Mutating a nanobody against RuvC

A glutamate projects from a helix at the site studied here, with a lysine one turn along and a β-sheet edge nearby. The target is the crossover junction endodeoxyribonuclease RuvC from a Marinimicrobia bacterium, and the binder is a nanobody. Every structure here is computed, as is every judgment of whether binding rises, falls or holds.

Target: MRVIGFDPGINVTGFGILDYNKRNAKALGYGVIKPPQKNPLQDRLKYLHEETMKLLKDFNPDVVAVEDTFYHKNFKSALMLGQAKGVIILAAARNDIVCTEFAPKKVKQSVVGKEYFEIEGNPNTL

Starting nanobody: EVQLVESGGGVVQPGGSLRLSCVASRIRVSLRTMAWYRQTPGNQRDWLATILDSGIIVYADSVKGRFTVSRDNAKNTVYLQMNSLRPEDTALYYCRDNSNDYWGQGTLVTVSS

Structure prediction before any mutation:
């Protein structure tokens, strides 16, 4: 089972690619999406959406995982993260791929290496 | 027909660096999803990195931080910069046009002490 996890951001979105085999997760790859910062918000969201669509078609994951949106930062930052998350969720839907939410530590650890395989059995992650 | 020509392979000591080139003809690398693979004898080809037409790069976790992909659109060339080379990096290295499933002939990299 292949999963692409996303750490949403309007300026920088990180992603990691994982293969699960019998409860073991193997990190396959990673990258970032950086919309041109000089562009207006609508064009940056379009860029993020379109590049996500390309990644989903190229890597054909079974599941898209998106980092949970937080409200512990200021309210405006939470809204902007929600916009980035929304266009990623839309890309998963347009490819008929199941979308789920991850805790932030799980996504970051998957990008830099494997940890917390026991946590991957949590119903909210897979 | 599409042709992909890899070059820059050779013999290098552990810890050394090499830069591989993939020159394309009859396609524009700026309009294609291009990738690097390697193969050791008796094994399947291992994916190393992909560069999308937008310039977004996806790296395999196995080469994290040691390999860098770049592109020169004027020369129609994709590069693989390999640093901190190890004996296990010894392989035949391939460039691929993922959009059309076209492969180059490969360039041999040997890392030996």
């Amino acid at each position: 089972m292949r999963v692409i996890g996303f750490d949403p951001g309007i300026n920088v979105t990180g992603f990691g690619i994982l293969d699960y085999n019998k409860r073991n997760a193997k990190a396959l790859g990673y990258g970032v999406i950086k919309p041109p910062q000089k562009n207006p918000l609508q064009d940056r969201l379009k860029y993020l959406h379109e590049e996500t669509m390309k990644l989903l078609k190229d890597f054909n994951p079974d599941v898209v995982a998106v980092e949970d949106t937080f409200y512990h930062k200021n309210f405006k930052s939470a809204l902007m993260l929600g916009q980035a998350k929304g266009v990623i969720i839309l890309a998963a839907a347009r490819n008929d791929i199941v979308c789920t939410e991850f805790a932030p530590k799980k996504v970051k650890q998957s990008v830099v290496g494997k940890e917390y395989f026991e946590i991957e059995g949590n119903p909210n992650t897979l | 027909e599409v042709q992909l020509v890899e070059s820059g392979g050779g013999v290098v000591q552990p810890g050394g660096s090499l830069r591989l080139s993939c020159v394309a003809s009859r396609i524009r690398v700026s309009l294609r999803t291009m990738a690097w693979y390697r193969q050791t004898p008796g094994n399947q080809r291992d994916w190393l990195a992909t560069i999308l037409d937008s310039g977004i790069i996806v790296y395999a976790d196995s080469v994290k931080g040691r390999f860098t992909v770049s592109r020169d659109n004027a020369k129609n060339t994709v590069y693989l910069q390999m640093n901190s080379l190890r004996p296990e990096d010894t392989a035949l290295y391939y460039c691929r046009d993922n959009s059309n499933d076209y492969w180059g002939q490969g360039t041999l990299v040997t890392v030996s002490s």

Numbering is sequential along each chain and follows no antibody scheme. Initially, the binder's CDR2 loop meets the target's helix and sheet, while framework Trp47 rests on target Gly29 and Phe59, and framework Asp61 pairs backbones with target Leu28. Each variant is built from and compared with the parent, the best design so far. Mutated residues are always the binder's, and the partners they touch are the target's.

Q: In CDR2, Ile56 lies against target Ile33, Tyr47 and Glu51, and Tyr59 rests on and pairs backbones with Tyr30. Is a variant with Ile56 to Arg and Tyr59 to Ile predicted to bind worse than the parent?

A: Yes, worse, and it cannot be placed reliably. Arginine might complement Glu51, but probably suits the nonpolar neighbors poorly.

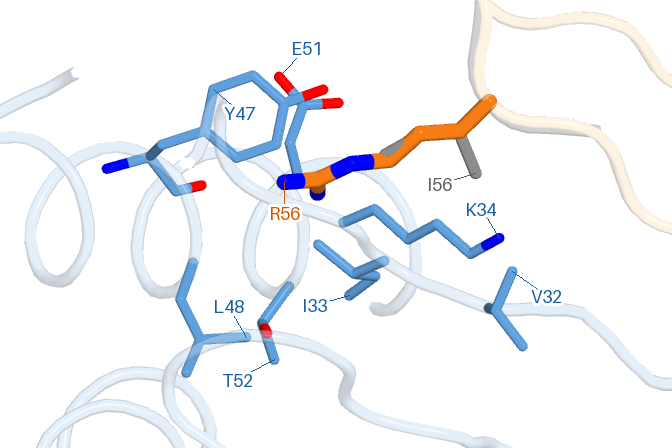
Ile56 to Arg, overlaid on the parent's pose near target Ile33, Tyr47 and Glu51, with the old side chain gray, the new orange and the target blue. Only one of the repeated predictions is pictured each time, with dashes for its possible hydrogen bonds; some don't hold up in repeat predictions, and the text doesn't count them.

Q: Ser54 in CDR2 hydrogen-bonds to target Glu51. Give a verdict on Ser54 to Ala, Ile56 to Lys and Tyr59 to Arg: tighter, looser or the same?

A: Looser by prediction, with no dependable pose. Losing the serine hydroxyl or putting a long cation at 56 could each contribute.

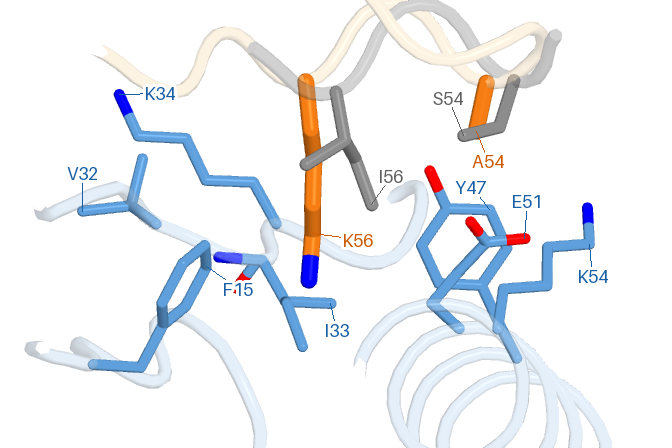
Ile56 to Lys and Ser54 to Ala, overlaid near target Ile33, Tyr47 and Glu51.

Q: In CDR2, Thr50 has no steady partner and Leu52 leans on target Leu55. True or false: Thr50 to Gly, Leu52 to His and Ile56 to Gln would cost predicted binding.

A: True, binding is predicted to drop, and the pose is uncertain. Two nonpolar contact residues turn polar, which plausibly suits target Leu55 and Ile33 less well.

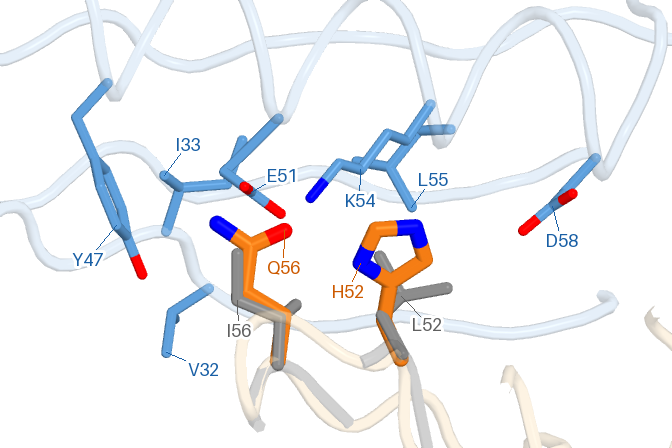
Leu52 to His and Ile56 to Gln, overlaid near target Ile33, Glu51 and Leu55.

Q: Describe the change in predicted affinity from Thr50 to Met, at that idle position, with Leu52 to Tyr, beside target Leu55.

A: Predicted affinity rises sharply, and this becomes the parent. Met50 reaches target Phe59, while Tyr52 spreads over Lys54, Leu55 and Asp58 and hydrogen-bonds to Asp58. Binder Ser54 also settles against target Tyr47. The larger side chains probably cover more of the helix, though neither is tested alone.

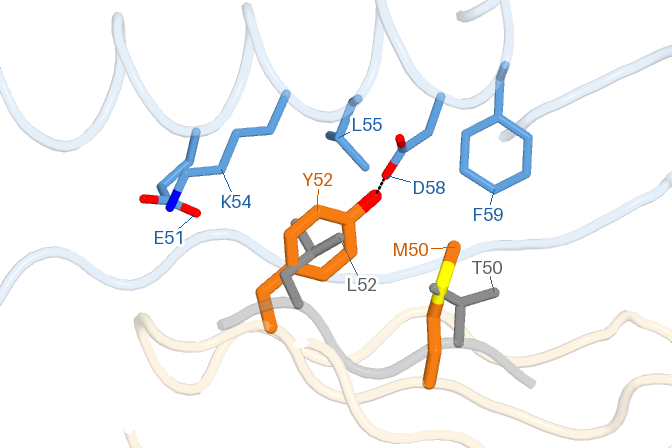
Leu52 to Tyr and Thr50 to Met beside target Lys54, Leu55, Asp58 and Phe59.

Q: Asp53 in CDR2 forms a salt bridge with target Lys54, close to the like-charged Glu51. Were the binder to carry Tyr52 to His, Asp53 to Glu, Ser54 to Arg and Tyr59 to Pro, all at contact positions, how would it fare?

A: Likely far worse than the parent, with no credible placement. Proline lacks the amide hydrogen used in strand pairing, which makes it one suspect among several.

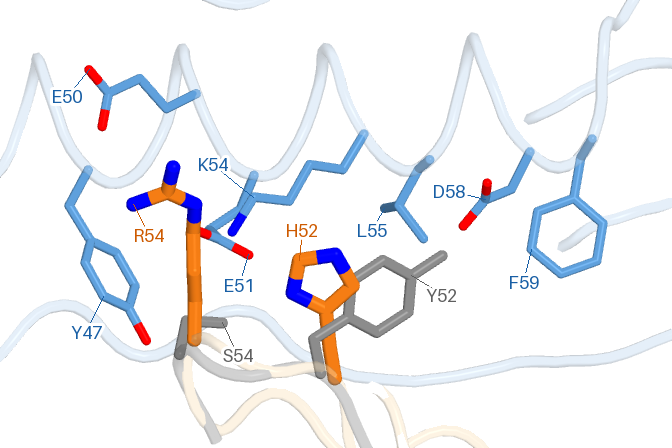
Tyr52 to His and Ser54 to Arg, overlaid near target Tyr47, Glu51 and Asp58.

Q: Arg28 in CDR1 has no lasting contact, and Ile57 in CDR2 only grazes target Phe15 and Tyr30 through Val32. Is a variant with Arg28 to Pro, Met50 to Thr, Tyr52 to Met and Ile57 to Leu predicted to bind worse?

A: Yes, much worse, and its position is unresolved. Methionine cannot replace the tyrosine's bond to Asp58, but the proline could also disturb CDR1.

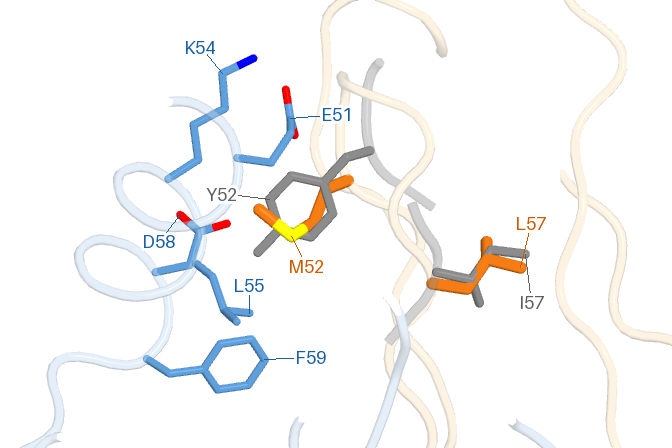
Tyr52 to Met and Ile57 to Leu, with target Lys54, Leu55 and Asp58.

Q: Ser54 now both touches and hydrogen-bonds to target Tyr47 and Glu51. Give a verdict on Tyr52 to Phe, Ser54 to Glu, Ile56 to Leu and Tyr59 to Val.

A: Far looser in the prediction, with no trustworthy pose. A glutamate at 54 would face target Glu51, so repulsion is a reasonable guess.

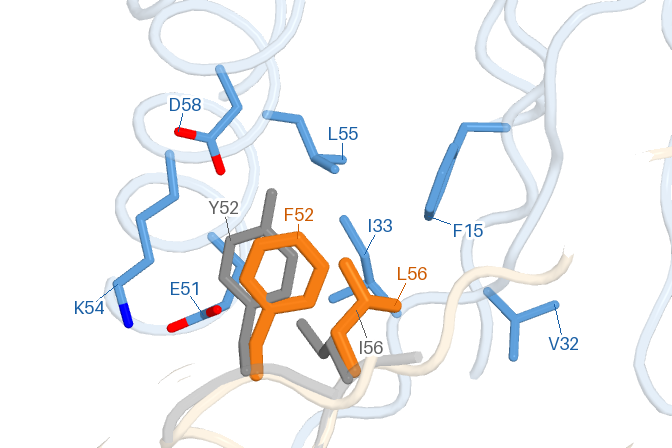
Tyr52 to Phe and Ile56 to Leu, overlaid near target Ile33, Glu51 and Leu55.

Q: Tyr52 and Ile56 both touch the target helix, and Tyr59 the strand. True or false: Tyr52 to Ile, Ile56 to Tyr and Tyr59 to Arg would cost predicted binding.

A: True, a great deal is lost, and no convincing complex emerges. A ring at 56 may be too bulky for the space between helix and sheet.

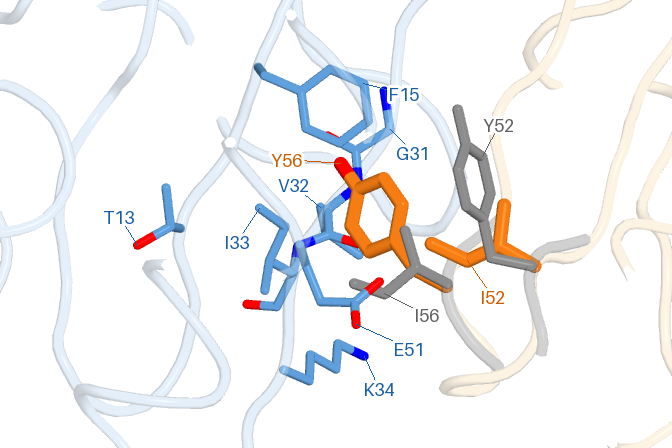
Ile56 to Tyr and Tyr52 to Ile, overlaid near target Phe15, Ile33 and Glu51.

Q: Asn98 in CDR3, like Arg28, has no steady partner. Describe the change in predicted affinity from Arg28 to Ile, Tyr52 to Met, Ile57 to Lys and Asn98 to Thr.

A: Predicted affinity falls steeply, leaving the pose in doubt. Only Tyr52 had substantial contacts to lose, and methionine there is shared with an earlier setback, which is suggestive but not decisive.

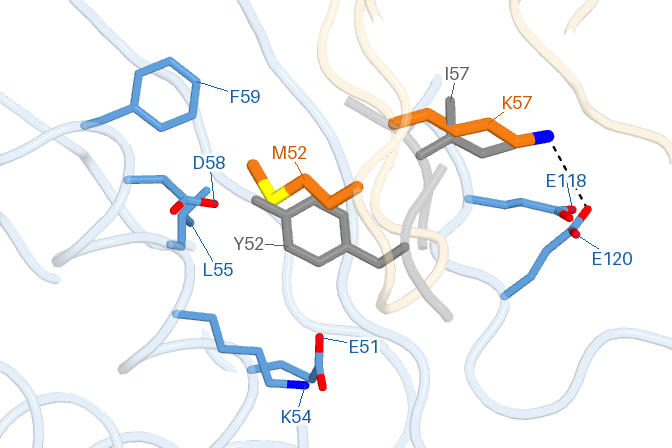
Tyr52 to Met and Ile57 to Lys, with target Leu55, Asp58, Glu118 and Glu120.

Q: Val58 in CDR2 nestles against target Phe15 and Phe59. Were the binder to carry Val58 to Met, plus Ser54 to His beside Glu51, how would it fare?

A: Likely far worse, with no settled binding position. Both side chains grow, so crowding at either spot could explain it.

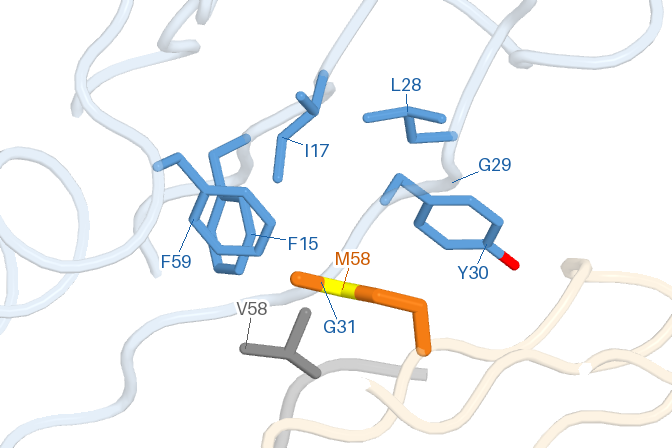
Val58 to Met beside target Phe15, Ile17 and Phe59.

Q: Met50 touches target Phe59, while Asn100 in CDR3 has no steady contact. Is a variant with Met50 to Thr, Tyr52 to Leu, Ile56 to Thr and Asn100 to Gly predicted to bind worse?

A: No, they are comparable, and the parent stays. Thr50 loses Phe59, Leu52 keeps only Lys54, and Gly100 finds no partner. Thr56 touches Phe15 and hydrogen-bonds to Glu51, perhaps offsetting the losses with a hydroxyl on an isoleucine-like branched shape.

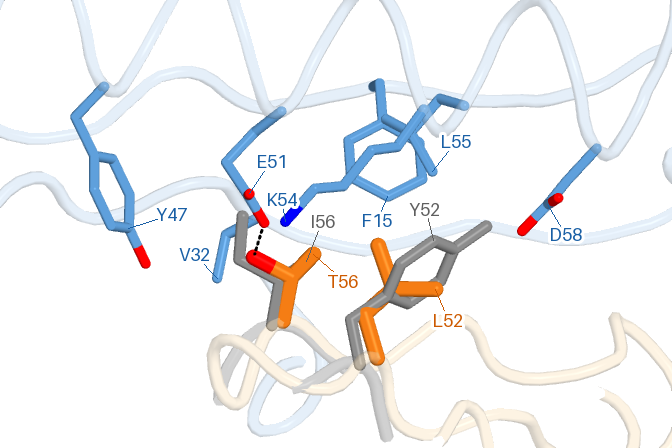
Ile56 to Thr and Tyr52 to Leu near target Phe15, Glu51 and Lys54.

Q: Tyr52, Ser54 and Tyr59 hydrogen-bond to target Asp58, Glu51 and Tyr30, respectively. Give a verdict on Tyr52 to Trp, Ser54 to Glu and Tyr59 to Arg.

A: Much looser, as modelled, and without a reliable pose. An acid again faces Glu51, although the bulky tryptophan or the arginine may matter too.

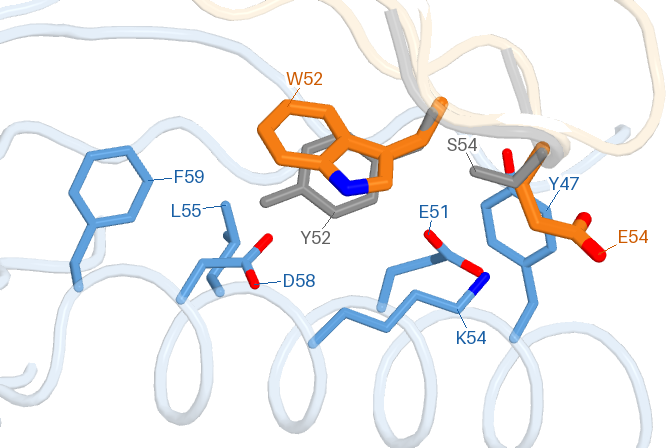
Tyr52 to Trp and Ser54 to Glu, overlaid near target Glu51, Lys54 and Asp58.

Q: At the same contact positions, true or false: Tyr52 to His, Ser54 to Pro and Tyr59 to Leu would cost predicted binding.

A: True, the loss is large and the placement unclear. Proline removes the hydroxyl and constrains the backbone, which may distort the loop beside target Tyr47 and Glu51.

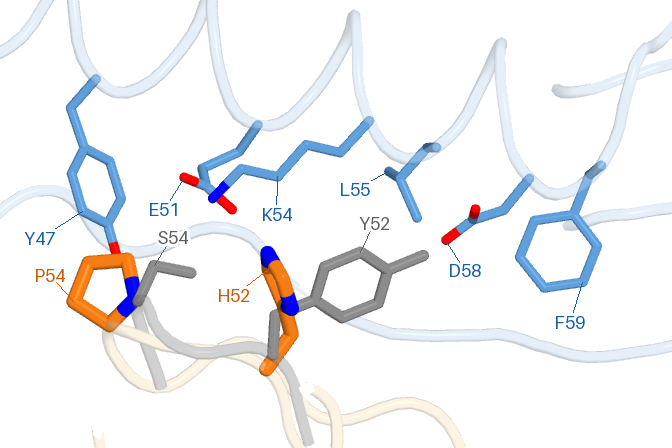
Tyr52 to His and Ser54 to Pro, overlaid near target Tyr47, Glu51 and Leu55.

Q: Thr33 in CDR1 has no steady contact, Met50 touches target Phe59, and Ile57 skims the sheet. Describe the change in predicted affinity from Thr33 to Ile, Met50 to Thr and Ile57 to Glu.

A: Predicted affinity rises, giving a new parent. The contacts do not explain why: binder Ile33 and Thr50 have no steady partners, and Glu57 still only skims the sheet. The methionine is evidently dispensable here.

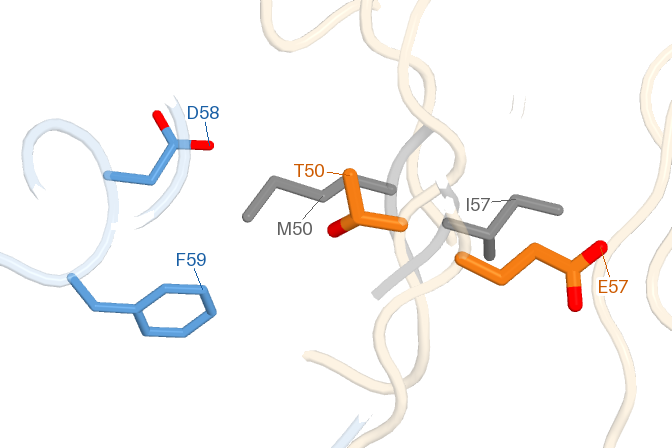
Ile57 to Glu and Met50 to Thr, with target Asp58 and Phe59.

Q: Tyr52 still covers target Lys54, Leu55 and Asp58 and hydrogen-bonds to Asp58. Were the binder to carry Tyr52 to Leu alone, how would it fare?

A: Likely better, and the leucine is carried forward. It rests on Leu55, while binder Trp47 gains contact with Gly29 and binder Asn98 hydrogen-bonds to Asp58. The smaller side chain may let the binder settle so that CDR3 takes over that bond. Both mutations from the first improvement are now reversed, showing how much context matters.

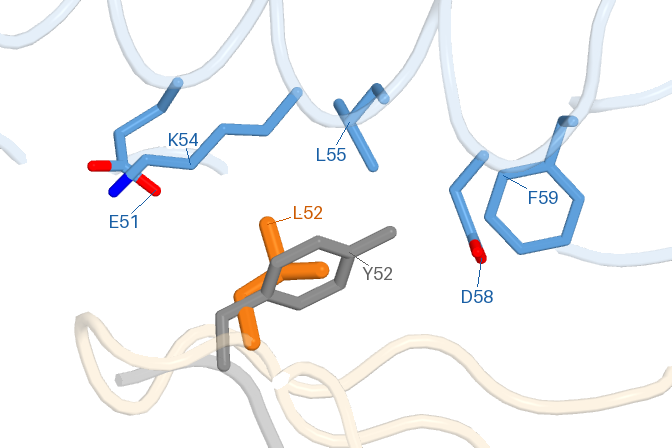
Tyr52 to Leu beside target Lys54, Leu55 and Asp58.

Q: Binder Ile33 now rests on target Asp58, Thr50 brushes Asp58 and Phe59, and Ile56 and Tyr59 keep their original partners. Is a variant with Ile33 to Thr, Thr50 to His, Ile56 to Leu and Tyr59 to Lys predicted to bind worse?

A: Yes, far worse. Thr33 and His50 make only glancing contact, Leu56 trades Tyr47 for Phe15, and Lys59 preserves the pairing with Tyr30. Elsewhere in the binder, Leu52 slips from Leu55 to Lys54, Lys64 leaves Tyr30, and Asn98 loses its bond to Asp58. Strand pairing alone seems unable to make up for these shifts.

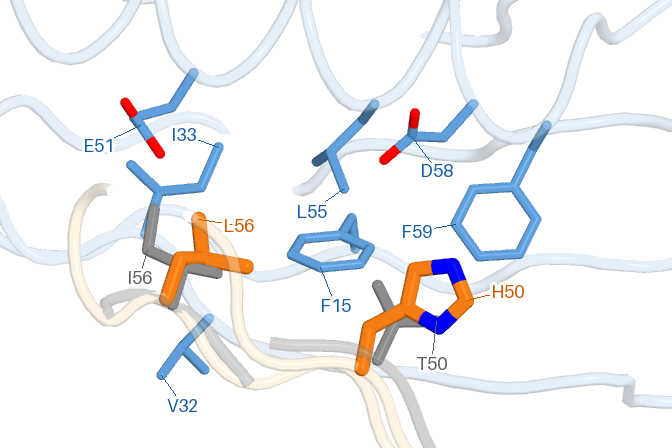
Ile56 to Leu and Thr50 to His near target Phe15, Ile33, Glu51 and Phe59.

Q: Leu52 touches target Leu55, and Asp53 lies against Lys54 in a salt bridge. Give a verdict on Leu52 to Thr with Asp53 to Gly.

A: Far looser by prediction, with no secure pose. Shrinking the nonpolar contact while deleting the salt bridge probably leaves too little grip on the helix.

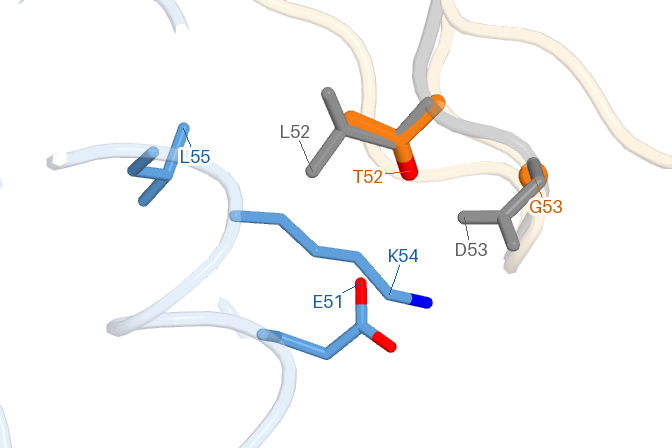
Leu52 to Thr and Asp53 to Gly, overlaid near target Glu51, Lys54 and Leu55.

Q: Ser54 and Ile56 both meet target Tyr47 and Glu51, while Ser99 and Asn100 in CDR3 have no steady partners. True or false: Ser54 to Gly, Ile56 to Thr, Ser99 to Thr and Asn100 to Gly would cost predicted binding.

A: False; predicted binding improves, and this becomes the parent. The Gly54 backbone hydrogen-bonds to Tyr47 and Glu51. Thr56 touches target Phe15 and Ile33 and bonds to Glu51 through both backbone and side chain. Binder Gly55 adds a backbone bond to Glu51, and Leu52 now touches it too. Glycine's flexibility probably lets the loop wrap that carboxylate. Thr99 and Gly100 make no steady contact, though their contribution cannot be excluded.

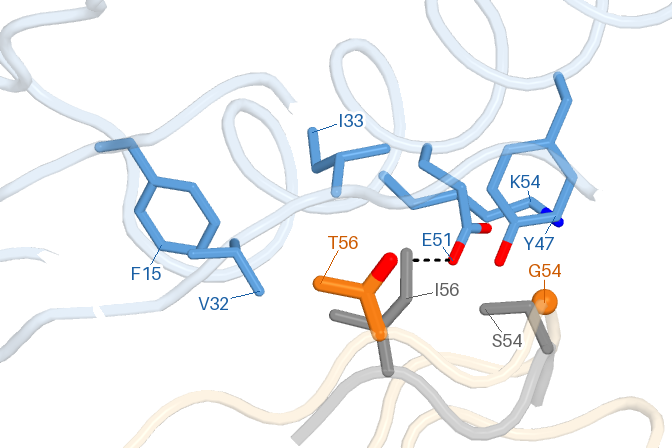
Ile56 to Thr and Ser54 to Gly near target Phe15, Ile33, Tyr47 and Glu51.

Q: Binder Ile33 rests on target Asp58, and Glu57 grazes the sheet. Describe the change in predicted affinity from Ile33 to Val with Glu57 to Ala.

A: Predicted affinity falls sharply and the binder adopts a different pose, with Val33 against target Thr100 and Ala57 lacking a partner. One or both positions apparently matter more than their modest contacts suggest.

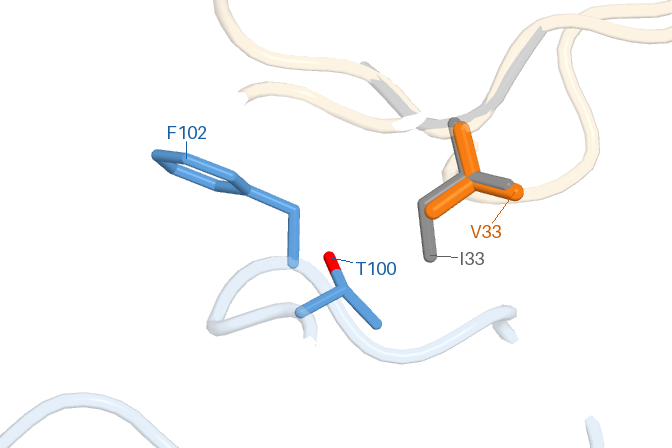
Ile33 to Val, shown by overlay, near target Thr100 and Phe102.

The best design overall is the last parent, predicted to bind far better than the start, with a confidently modelled interface. It carries Thr33 to Ile, Ser54 to Gly, Ile56 to Thr, Ile57 to Glu, Ser99 to Thr and Asn100 to Gly.

Final nanobody: EVQLVESGGGVVQPGGSLRLSCVASRIRVSLRIMAWYRQTPGNQRDWLATILDGGTEVYADSVKGRFTVSRDNAKNTVYLQMNSLRPEDTALYYCRDNTGDYWGQGTLVTVSS

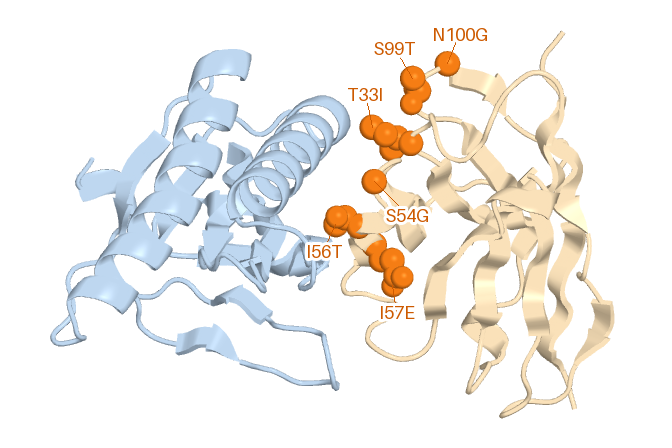
The final complex, with the target pale blue, the binder pale orange and side chains that differ from the start as orange spheres.

The predictions favor a compact CDR2 that surrounds target Glu51 with hydrogen bonds from binder Gly54, Gly55 and a small, branched Thr56. Along the helix, they favor binder Leu52 against Leu55, an acidic Asp53 opposite Lys54, and binder Ile33 and Asn98 at Asp58. Nonpolar binder Val58 and Trp47 cover the patch around target Phe59, while binder Tyr59 and Asp61 pair backbones with target Tyr30 and Leu28. Binder Ile33 and Glu57 are best kept together.

The predictions disfavor bulk, charge or proline at binder position 54, long or aromatic side chains at 56, anything tried at 52 besides leucine or tyrosine, and replacing Asp53, Val58 or Tyr59. These warnings all come from combined mutations, so the blame on any single residue remains an inference.